Biochemist: Which surface of the bacterial ribonuclease P protein component does this nanobody cover?

The target sequence is: MLPKLHRLHQDQEIKSLTRAGQTFFLPQFIFKYQKNQEKISKFAFVVSTKVDKRAVARNLLKRRMRAVVKDLLPNLATGFSVLIIAKKQALELDFQAITKQFIFAFTKSKLYVNRPK

The starting nanobody is: QVQLQESGGGLVQPGGSLRLSCAASGYDDDFFSDNWVRQAPGEGREWVSGIILILDSTYYADSVKGRFTIARDNVKNTLYLLMDSLKSDDTAVYYCARRSILTNGGGGYDYWGQGTQVTVSS

Structure prediction before any mutation:
Amino acid sequence: MLPKLHRLHQDQEIKSLTRAGQTFFLPQFIFKYQKNQEKISKFAFVVSTKVDKRAVARNLLKRRMRAVVKDLLPNLATGFSVLIIAKKQALELDFQAITKQFIFAFTKSKLYVNRPK
Amino acid sequence: QVQLQESGGGLVQPGGSLRLSCAASGYDDDFFSDNWVRQAPGEGREWVSGIILILDSTYYADSVKGRFTIARDNVKNTLYLLMDSLKSDDTAVYYCARRSILTNGGGGYDYWGQGTQVTVSS
Repeated sequence: MLPKLHRLHQDQEIKSLTRAGQTFFLPQFIFKYQKNQEKISKFAFVVSTKVDKRAVARNLLKRRMRAVVKDLLPNLATGFSVLIIAKKQALELDFQAITKQFIFAFTKSKLYVNRPK
Repeated sequence: QVQLQESGGGLVQPGGSLRLSCAASGYDDDFFSDNWVRQAPGEGREWVSGIILILDSTYYADSVKGRFTIARDNVKNTLYLLMDSLKSDDTAVYYCARRSILTNGGGGYDYWGQGTQVTVSS
């Protein structure tokens, strides 16, 4: 599970992110991101009913997205708030395919950093 | 293109209620925020309330919180503002305005209606 410290849940921060954040497009996802005033990055995940009407399917996809970000977390920049919106094409991706897409998006957005420990 | 048309404005006594409507026609998807913005005589525009469609999340300016309710009918593609407990300070032209959430960094609104006058006077 993605640690609580890394969960973006404040309504005003999410509103600010949708209004003013930077956008990166993938065929399967949309990334909104901006610098926050904290030293830790936070993430929110959206899968709307237009992706799939079934709540079980939407929650499964959200869980995969969270798991991918959790695995990438040591290699991600700090101090950013990120909203990741799934598109219908995301339903066809397994865990490894989502990982590749997220690495590409984070790299192009300059949020992917190499921090081996 | 998207066209926005407000209606439902009028003259009302303090403490009264009104419901504003904003009908949208043309292109529609979920990657917008739909907003009410008002402008009092001789003043700048003031954001009042908004909804982010993909999140189904509603937001209010402090000055209207608890008195105004924003809602959207997705079948009719119509945005509403239910205004209760109206005060003289609420007198303004009310616009609906639509902003893309897909643009990079703080853009303006992509679409505006013509506005509807709300007048609160005793």

Structural biologist: It covers a helix bearing K15, T18 and R19, a strand edge around T23, hydrophobic strand residues I30, V46 and I85, and a loop carrying K50. Numbering is sequential along each chain, with no antibody scheme. Nothing here has been made or assayed; structures and outcomes alike are computed.

Biochemist: What happens in the binder with I to L at position 54, T to E at 103 and G to R at 105?

Structural biologist: The calculation strongly disfavors it against the starting design, our baseline. There, I54 rests against target S48 and I85, while the backbones of T103 and G105 hydrogen-bond to target T23, K32 and G21. The new design has no reliable placement, so the cause is unclear.

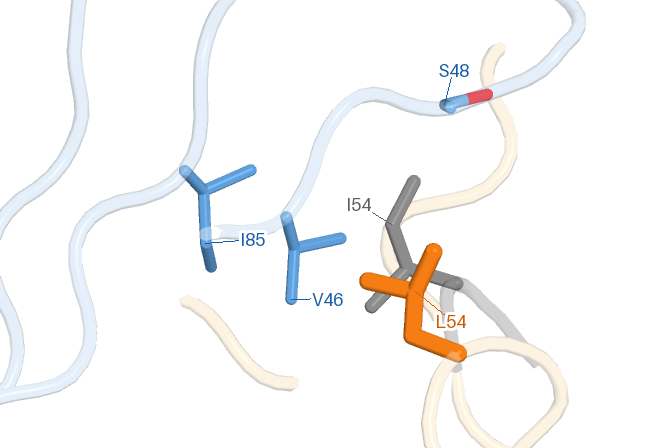
I to L at position 54 near target V46, S48 and I85, with the old side chain gray, the new orange and target residues blue. Only one of the repeated predictions is pictured each time, with dashes for its possible hydrogen bonds; the discussion ignores those that don't recur across predictions.

Biochemist: And L to E at position 55 with L to V at 102?

Structural biologist: Also heavily disfavored. Baseline L55 meets target V46, and L102 covers target F25 and I30. The new contacts are uncertain, but charging one leucine site and shortening the other plausibly spoils hydrophobic packing.

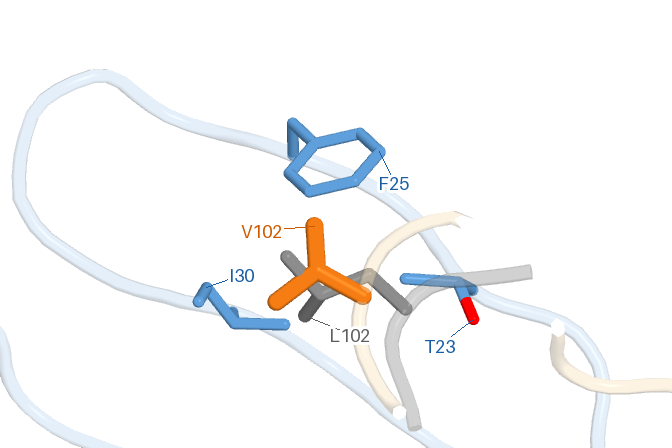
L to V at position 102, laid onto the earlier pose beside target T23, F25 and I30.

Biochemist: What about F to W at position 31 and L to N at 102?

Structural biologist: That pair is disfavored by a wide margin. Both original residues touch target I30. No dependable pose emerges, though a bulkier ring or a polar amide may fit that greasy patch poorly.

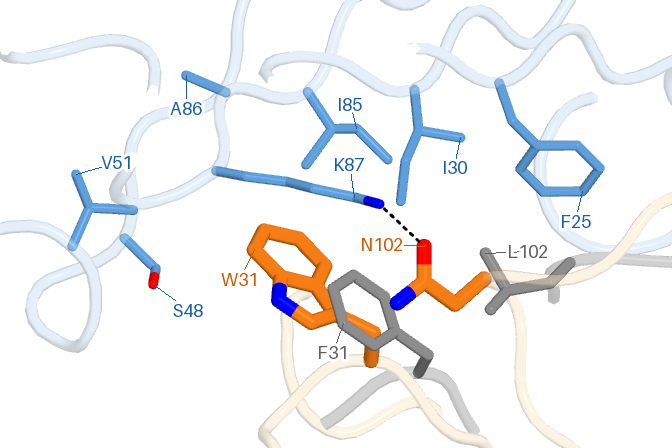
F to W at position 31 and L to N at 102, near target F25, I30 and I85.

Biochemist: F to M at position 31, I to K at 52 and I to L at 101?

Structural biologist: Strongly disfavored, with the pose unresolved. Originally F31 contacts target I30, I101 target T18, and I52 target K15 and T18. A lysine beside K15 could be repelled, but the swaps cannot be separated.

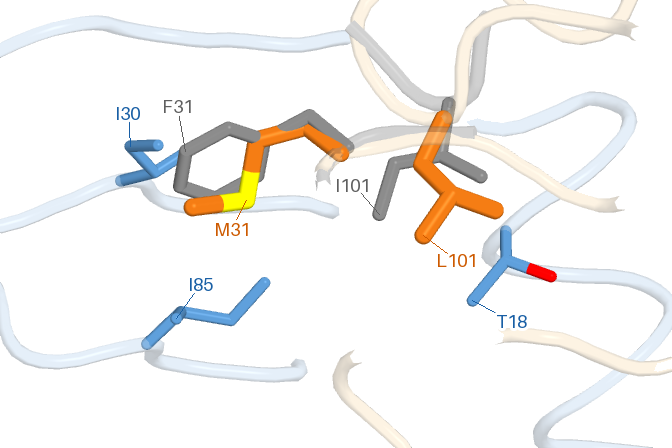
I to L at position 101 and F to M at 31, overlaid on the earlier pose with target T18, I30 and I85.

Biochemist: How about F to V at position 31, Y to D at 59 and G to Y at 106?

Structural biologist: The calculation is roughly indifferent, so the baseline stays. Y59 packs against target D11 and K15 and hydrogen-bonds to D11's backbone; aspartate instead forms a salt bridge with target R19. The smaller V31 only grazes target I30, and position 106 stays peripheral. Gains elsewhere, including L55 against target I14 and T18, may offset losses such as binder D30's salt bridge to target K50.

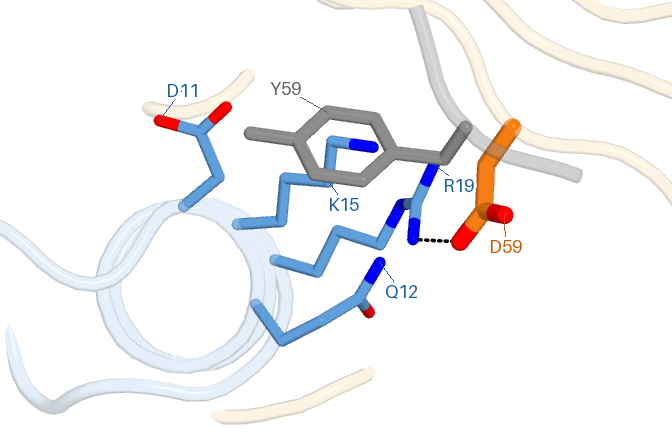
Y to D at position 59, with target D11, K15 and R19.

Biochemist: Y to I at position 59 and R to G at 99?

Structural biologist: This design is disfavored. It removes the ring against target D11 and K15 and the side chain against target R19. Lost packing may outweigh relief from the neighboring arginines' repulsion, although the new arrangement is uncertain.

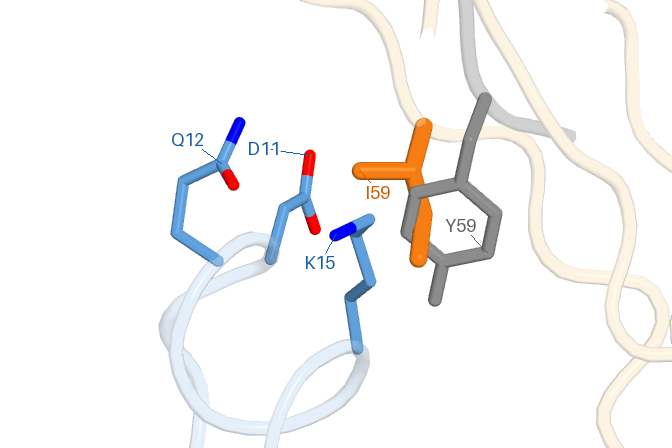
Y to I at position 59, beside target D11, Q12 and K15.

Biochemist: Y to F at position 59, T to V at 103 and G to N at 105?

Structural biologist: Disfavored too, without a trustworthy pose. Phenylalanine lacks the hydroxyl that probably bonds to target D11, and the other swaps might disturb CDR3's backbone pairing with target G21, T23 and K32.

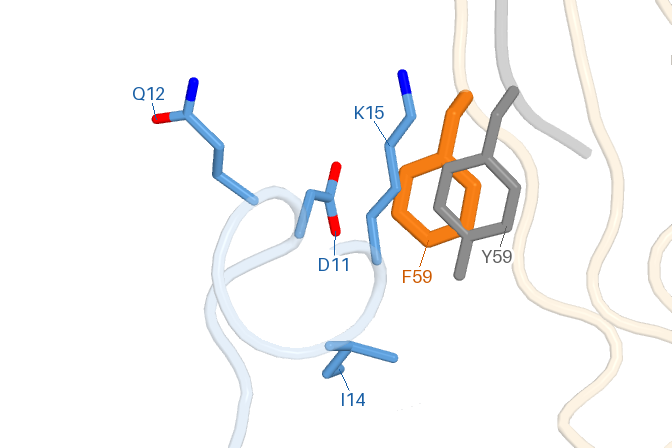
Y to F at position 59, near target D11, I14 and K15.

Biochemist: What of D to N at position 30, G to H at 106 and G to R at 107?

Structural biologist: It comes out about level and is not kept. N30 still touches target K50 but forfeits the salt bridge. H106 settles against target R19 and A20, which glycine only brushes, perhaps compensating. Position 107 remains marginal.

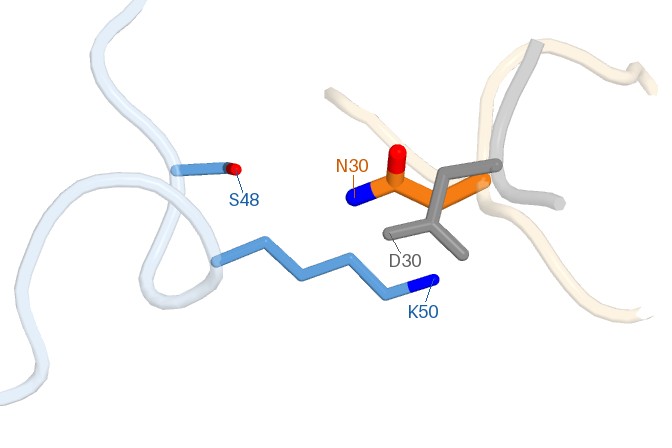
D to N at position 30, with target S48 and K50.

Biochemist: Y to D at position 59, R to W at 99 and G to Y at 105?

Structural biologist: The calculation disfavors these and cannot place the binder reliably. Baseline contacts with target D11, K15, R19 and G21 are at stake. D59 also appears in a neutral design, so I tentatively suspect the bulky rings.

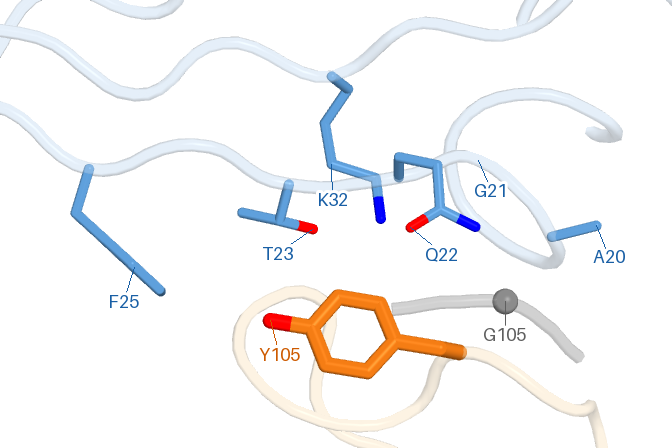
G to Y at position 105, laid onto the earlier pose near target G21, Q22 and T23.

Biochemist: Y to W at position 59 with N to S at 104?

Structural biologist: Disfavored again. Y59 lies against target D11 and K15, while N104 packs against target Q22 and bonds to T23's backbone. Tryptophan may crowd and serine fall short, but the geometry is too uncertain to tell.

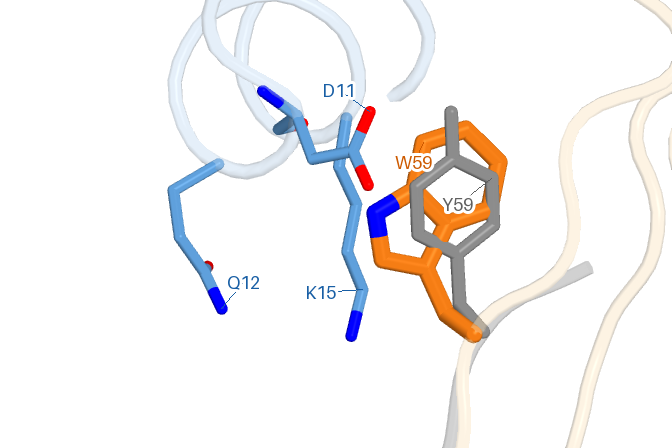
Y to W at position 59, beside target D11, Q12 and K15.

Biochemist: F to N at position 31, L to E at 53 and R to Y at 99?

Structural biologist: This is favored by the calculation and becomes the baseline. R99 holds a positive charge near target R19; tyrosine packs there without repulsion and hydrogen-bonds to target K15 and T18. Position 53, previously without a steady partner, gains a salt bridge to target K50. Both suit a basic surface, though neither is isolated.

N31 largely leaves target I30, and L102 loses its backbone bond to target T23. Meanwhile binder N35, L55 and D56 gain contacts with target K15, I85 and T49, respectively.

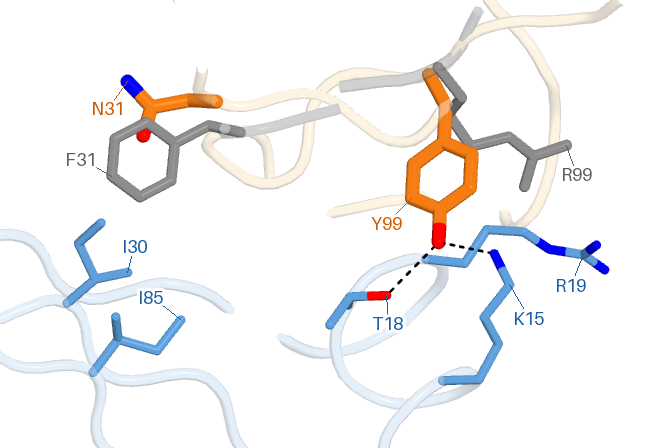
R to Y at position 99 and F to N at 31, with target K15, T18, R19 and I30.

Biochemist: From there, S to F at position 33, Y to L at 99 and L to I at 102?

Structural biologist: Sharply disfavored, with no settled pose. The replacements cannot make the side-chain hydrogen bonds of S33 to target K15 or Y99 to target K15 and T18. Isoleucine's different branching might also alter packing against target I30.

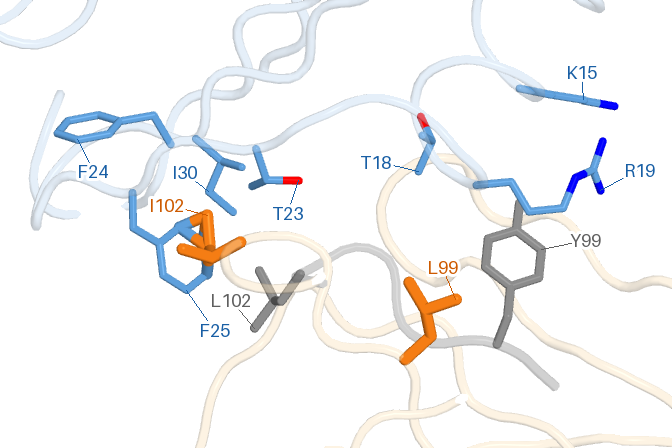
L to I at position 102 and Y to L at 99, near target K15, T18, R19 and I30.

Biochemist: D to E at position 30, Y to R at 99 and T to P at 103?

Structural biologist: The calculation heavily disfavors them. D30 only skims target K50, so likelier culprits are renewed repulsion from target R19 and proline, which lacks a backbone NH, where T103 bonds to target T23 and K32. No reliable pose confirms this.

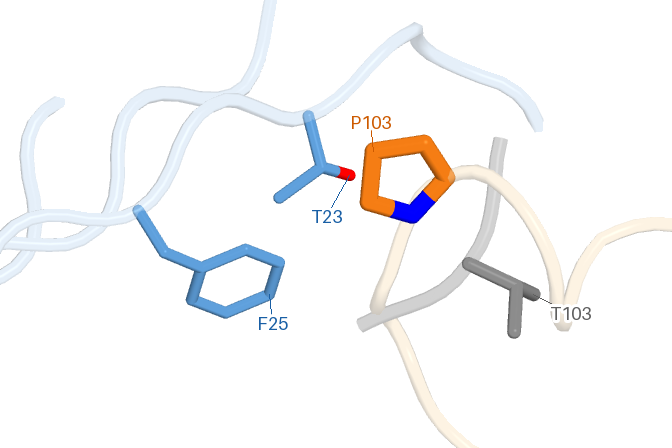
T to P at position 103, beside target T23 and F25.

Biochemist: D to T at position 28, T to R at 103 and Y to F at 109?

Structural biologist: Favored, and all three enter the baseline. R103 keeps the backbone bonds to target T23 and K32 and reaches target R19's backbone with a new hydrogen bond, possibly outweighing their like charges. Position 109 trades a hydrogen bond to R19 for packing, and position 28 has no steady partner either way. Binder N35 and Y99 lose their bonds to target K15, so the contacts explain the gain only partly.

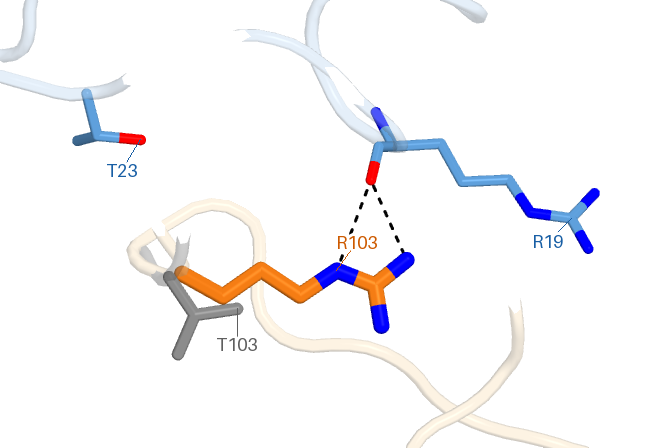
T to R at position 103, with target R19 and T23.

Biochemist: L to F at position 55, D to L at 56 and N to L at 104?

Structural biologist: That design is strongly disfavored, and its placement doubtful. Leucines cannot reproduce the hydrogen bonds from D56 to target T49 or N104 to target T23. Phenylalanine may also overfill L55's space against target V46 and I85.

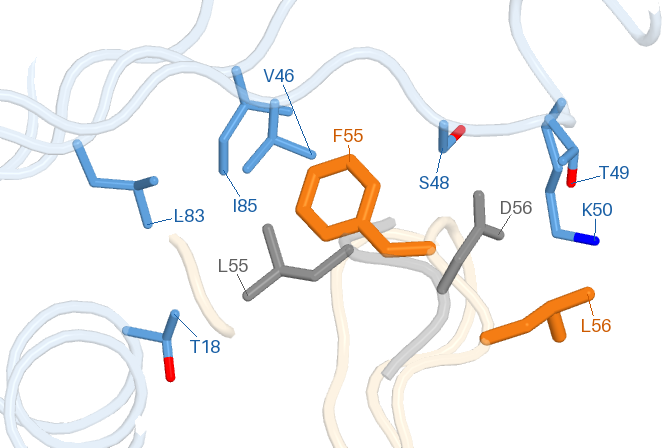
L to F at position 55 and D to L at 56, overlaid on the earlier pose with target V46, T49 and I85.

Biochemist: I to F at position 54, G to L at 107 and F to E at 109?

Structural biologist: Disfavored by a large margin. I54 contacts target I85, while G107's backbone and F109's ring engage target R19. Crowding or lost ring packing could matter, but the new contacts are unresolved.

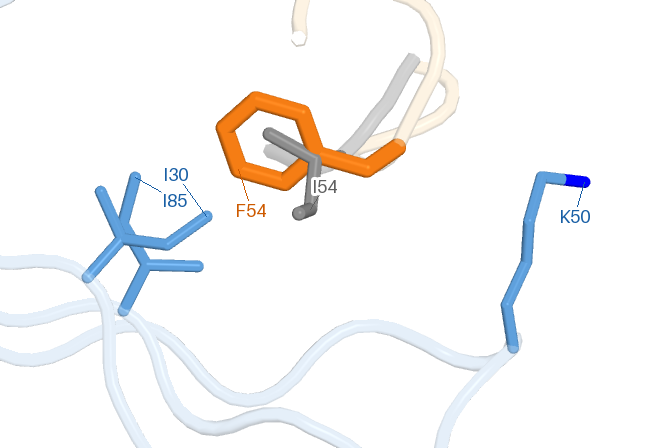
I to F at position 54, laid onto the earlier pose near target I30, K50 and I85.

Biochemist: L to I at position 55, Y to R at 99 and R to S at 103?

Structural biologist: Heavily disfavored. The swaps reshape the residue against target V46 and I85, restore positive charge beside target R19 and remove the long side chain reaching its backbone. Without a credible pose, each remains a suspect.

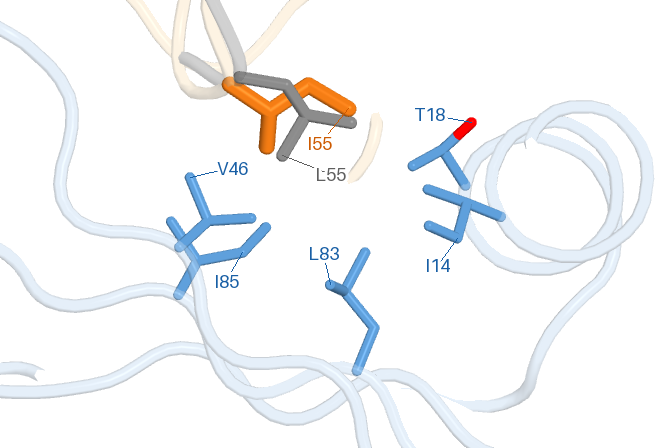
L to I at position 55, with target V46, L83 and I85.

Biochemist: D to N at position 30, I to M at 54 and Y to I at 99?

Structural biologist: The calculation strongly disfavors it. I99 still touches target R19 but loses tyrosine's hydrogen bond and packing with target T18. Binder I101 and F109 lose their packing on that helix too, and position 30 loosens from target K50. M54 keeps target I85 and adds I30, apparently too little compensation.

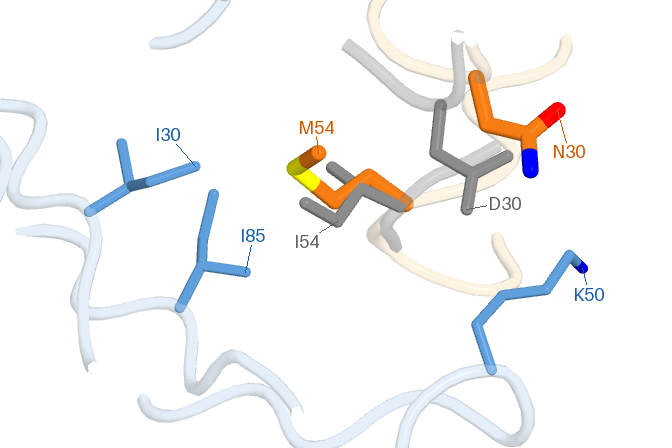
I to M at position 54 and D to N at 30, near target I30, K50 and I85.

Biochemist: S to A at position 33 and G to Q at 107?

Structural biologist: This pair is favored and carried forward. Position 33 has no steady contact before or after, position 107 loses its backbone bond to target R19, and F109 stops packing there. R103's charge no longer sits close to R19's, which might help, but the contacts offer no clear explanation.

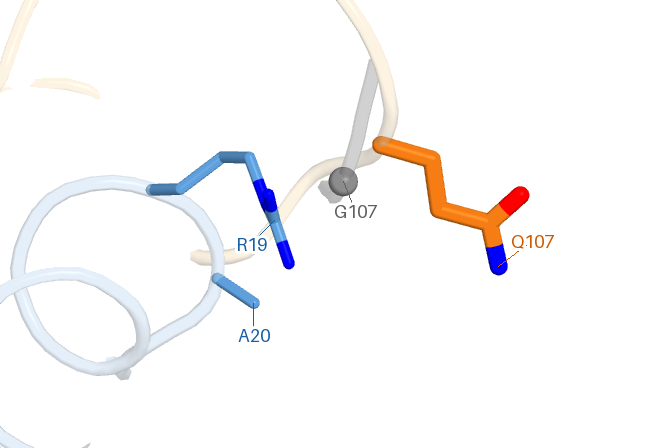
G to Q at position 107, beside target R19 and A20.

Biochemist: Which design is best overall?

Structural biologist: That one, strongly favored over the start, with moderate confidence in its predicted interface. Its swaps leave T28, N31, A33, E53, Y99, R103, Q107 and F109.

Its sequence is: QVQLQESGGGLVQPGGSLRLSCAASGYTDDNFADNWVRQAPGEGREWVSGIIEILDSTYYADSVKGRFTIARDNVKNTLYLLMDSLKSDDTAVYYCARYSILRNGGQGFDYWGQGTQVTVSS

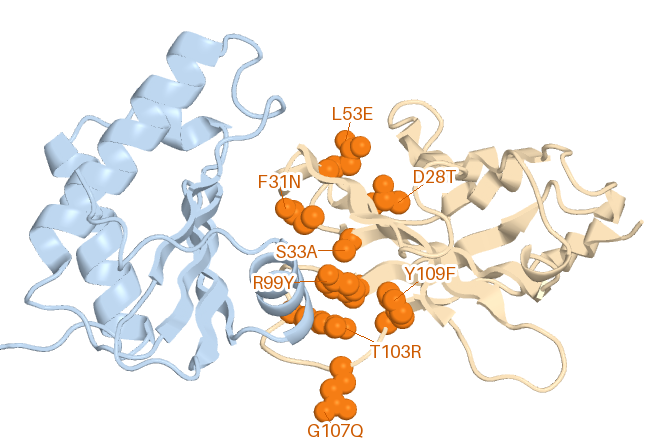
The final complex, with target pale blue, binder pale orange and side chains differing from the start as orange spheres.

Biochemist: So what does this target want from a binder?

Structural biologist: The predictions favor aliphatic side chains at binder positions 54, 55 and 102, covering target I85, V46 and I30, and isoleucines at 52 and 101 against target T18. They favor acidic E53 and D56 facing target K50 and T49, and tyrosines at 59 and 99 along the helix. Binder R103, N104 and G105 supply a long hydrogen-bond donor, an amide and a flexible backbone around the target's strand edge.

Designs are disfavored when they put positive charge at 52 or restore it at 99, place aromatic bulk at 54 or 55, make 55 or 102 polar, or replace N104 or G105. Because the swaps come in groups, these remain inferences about individual positions.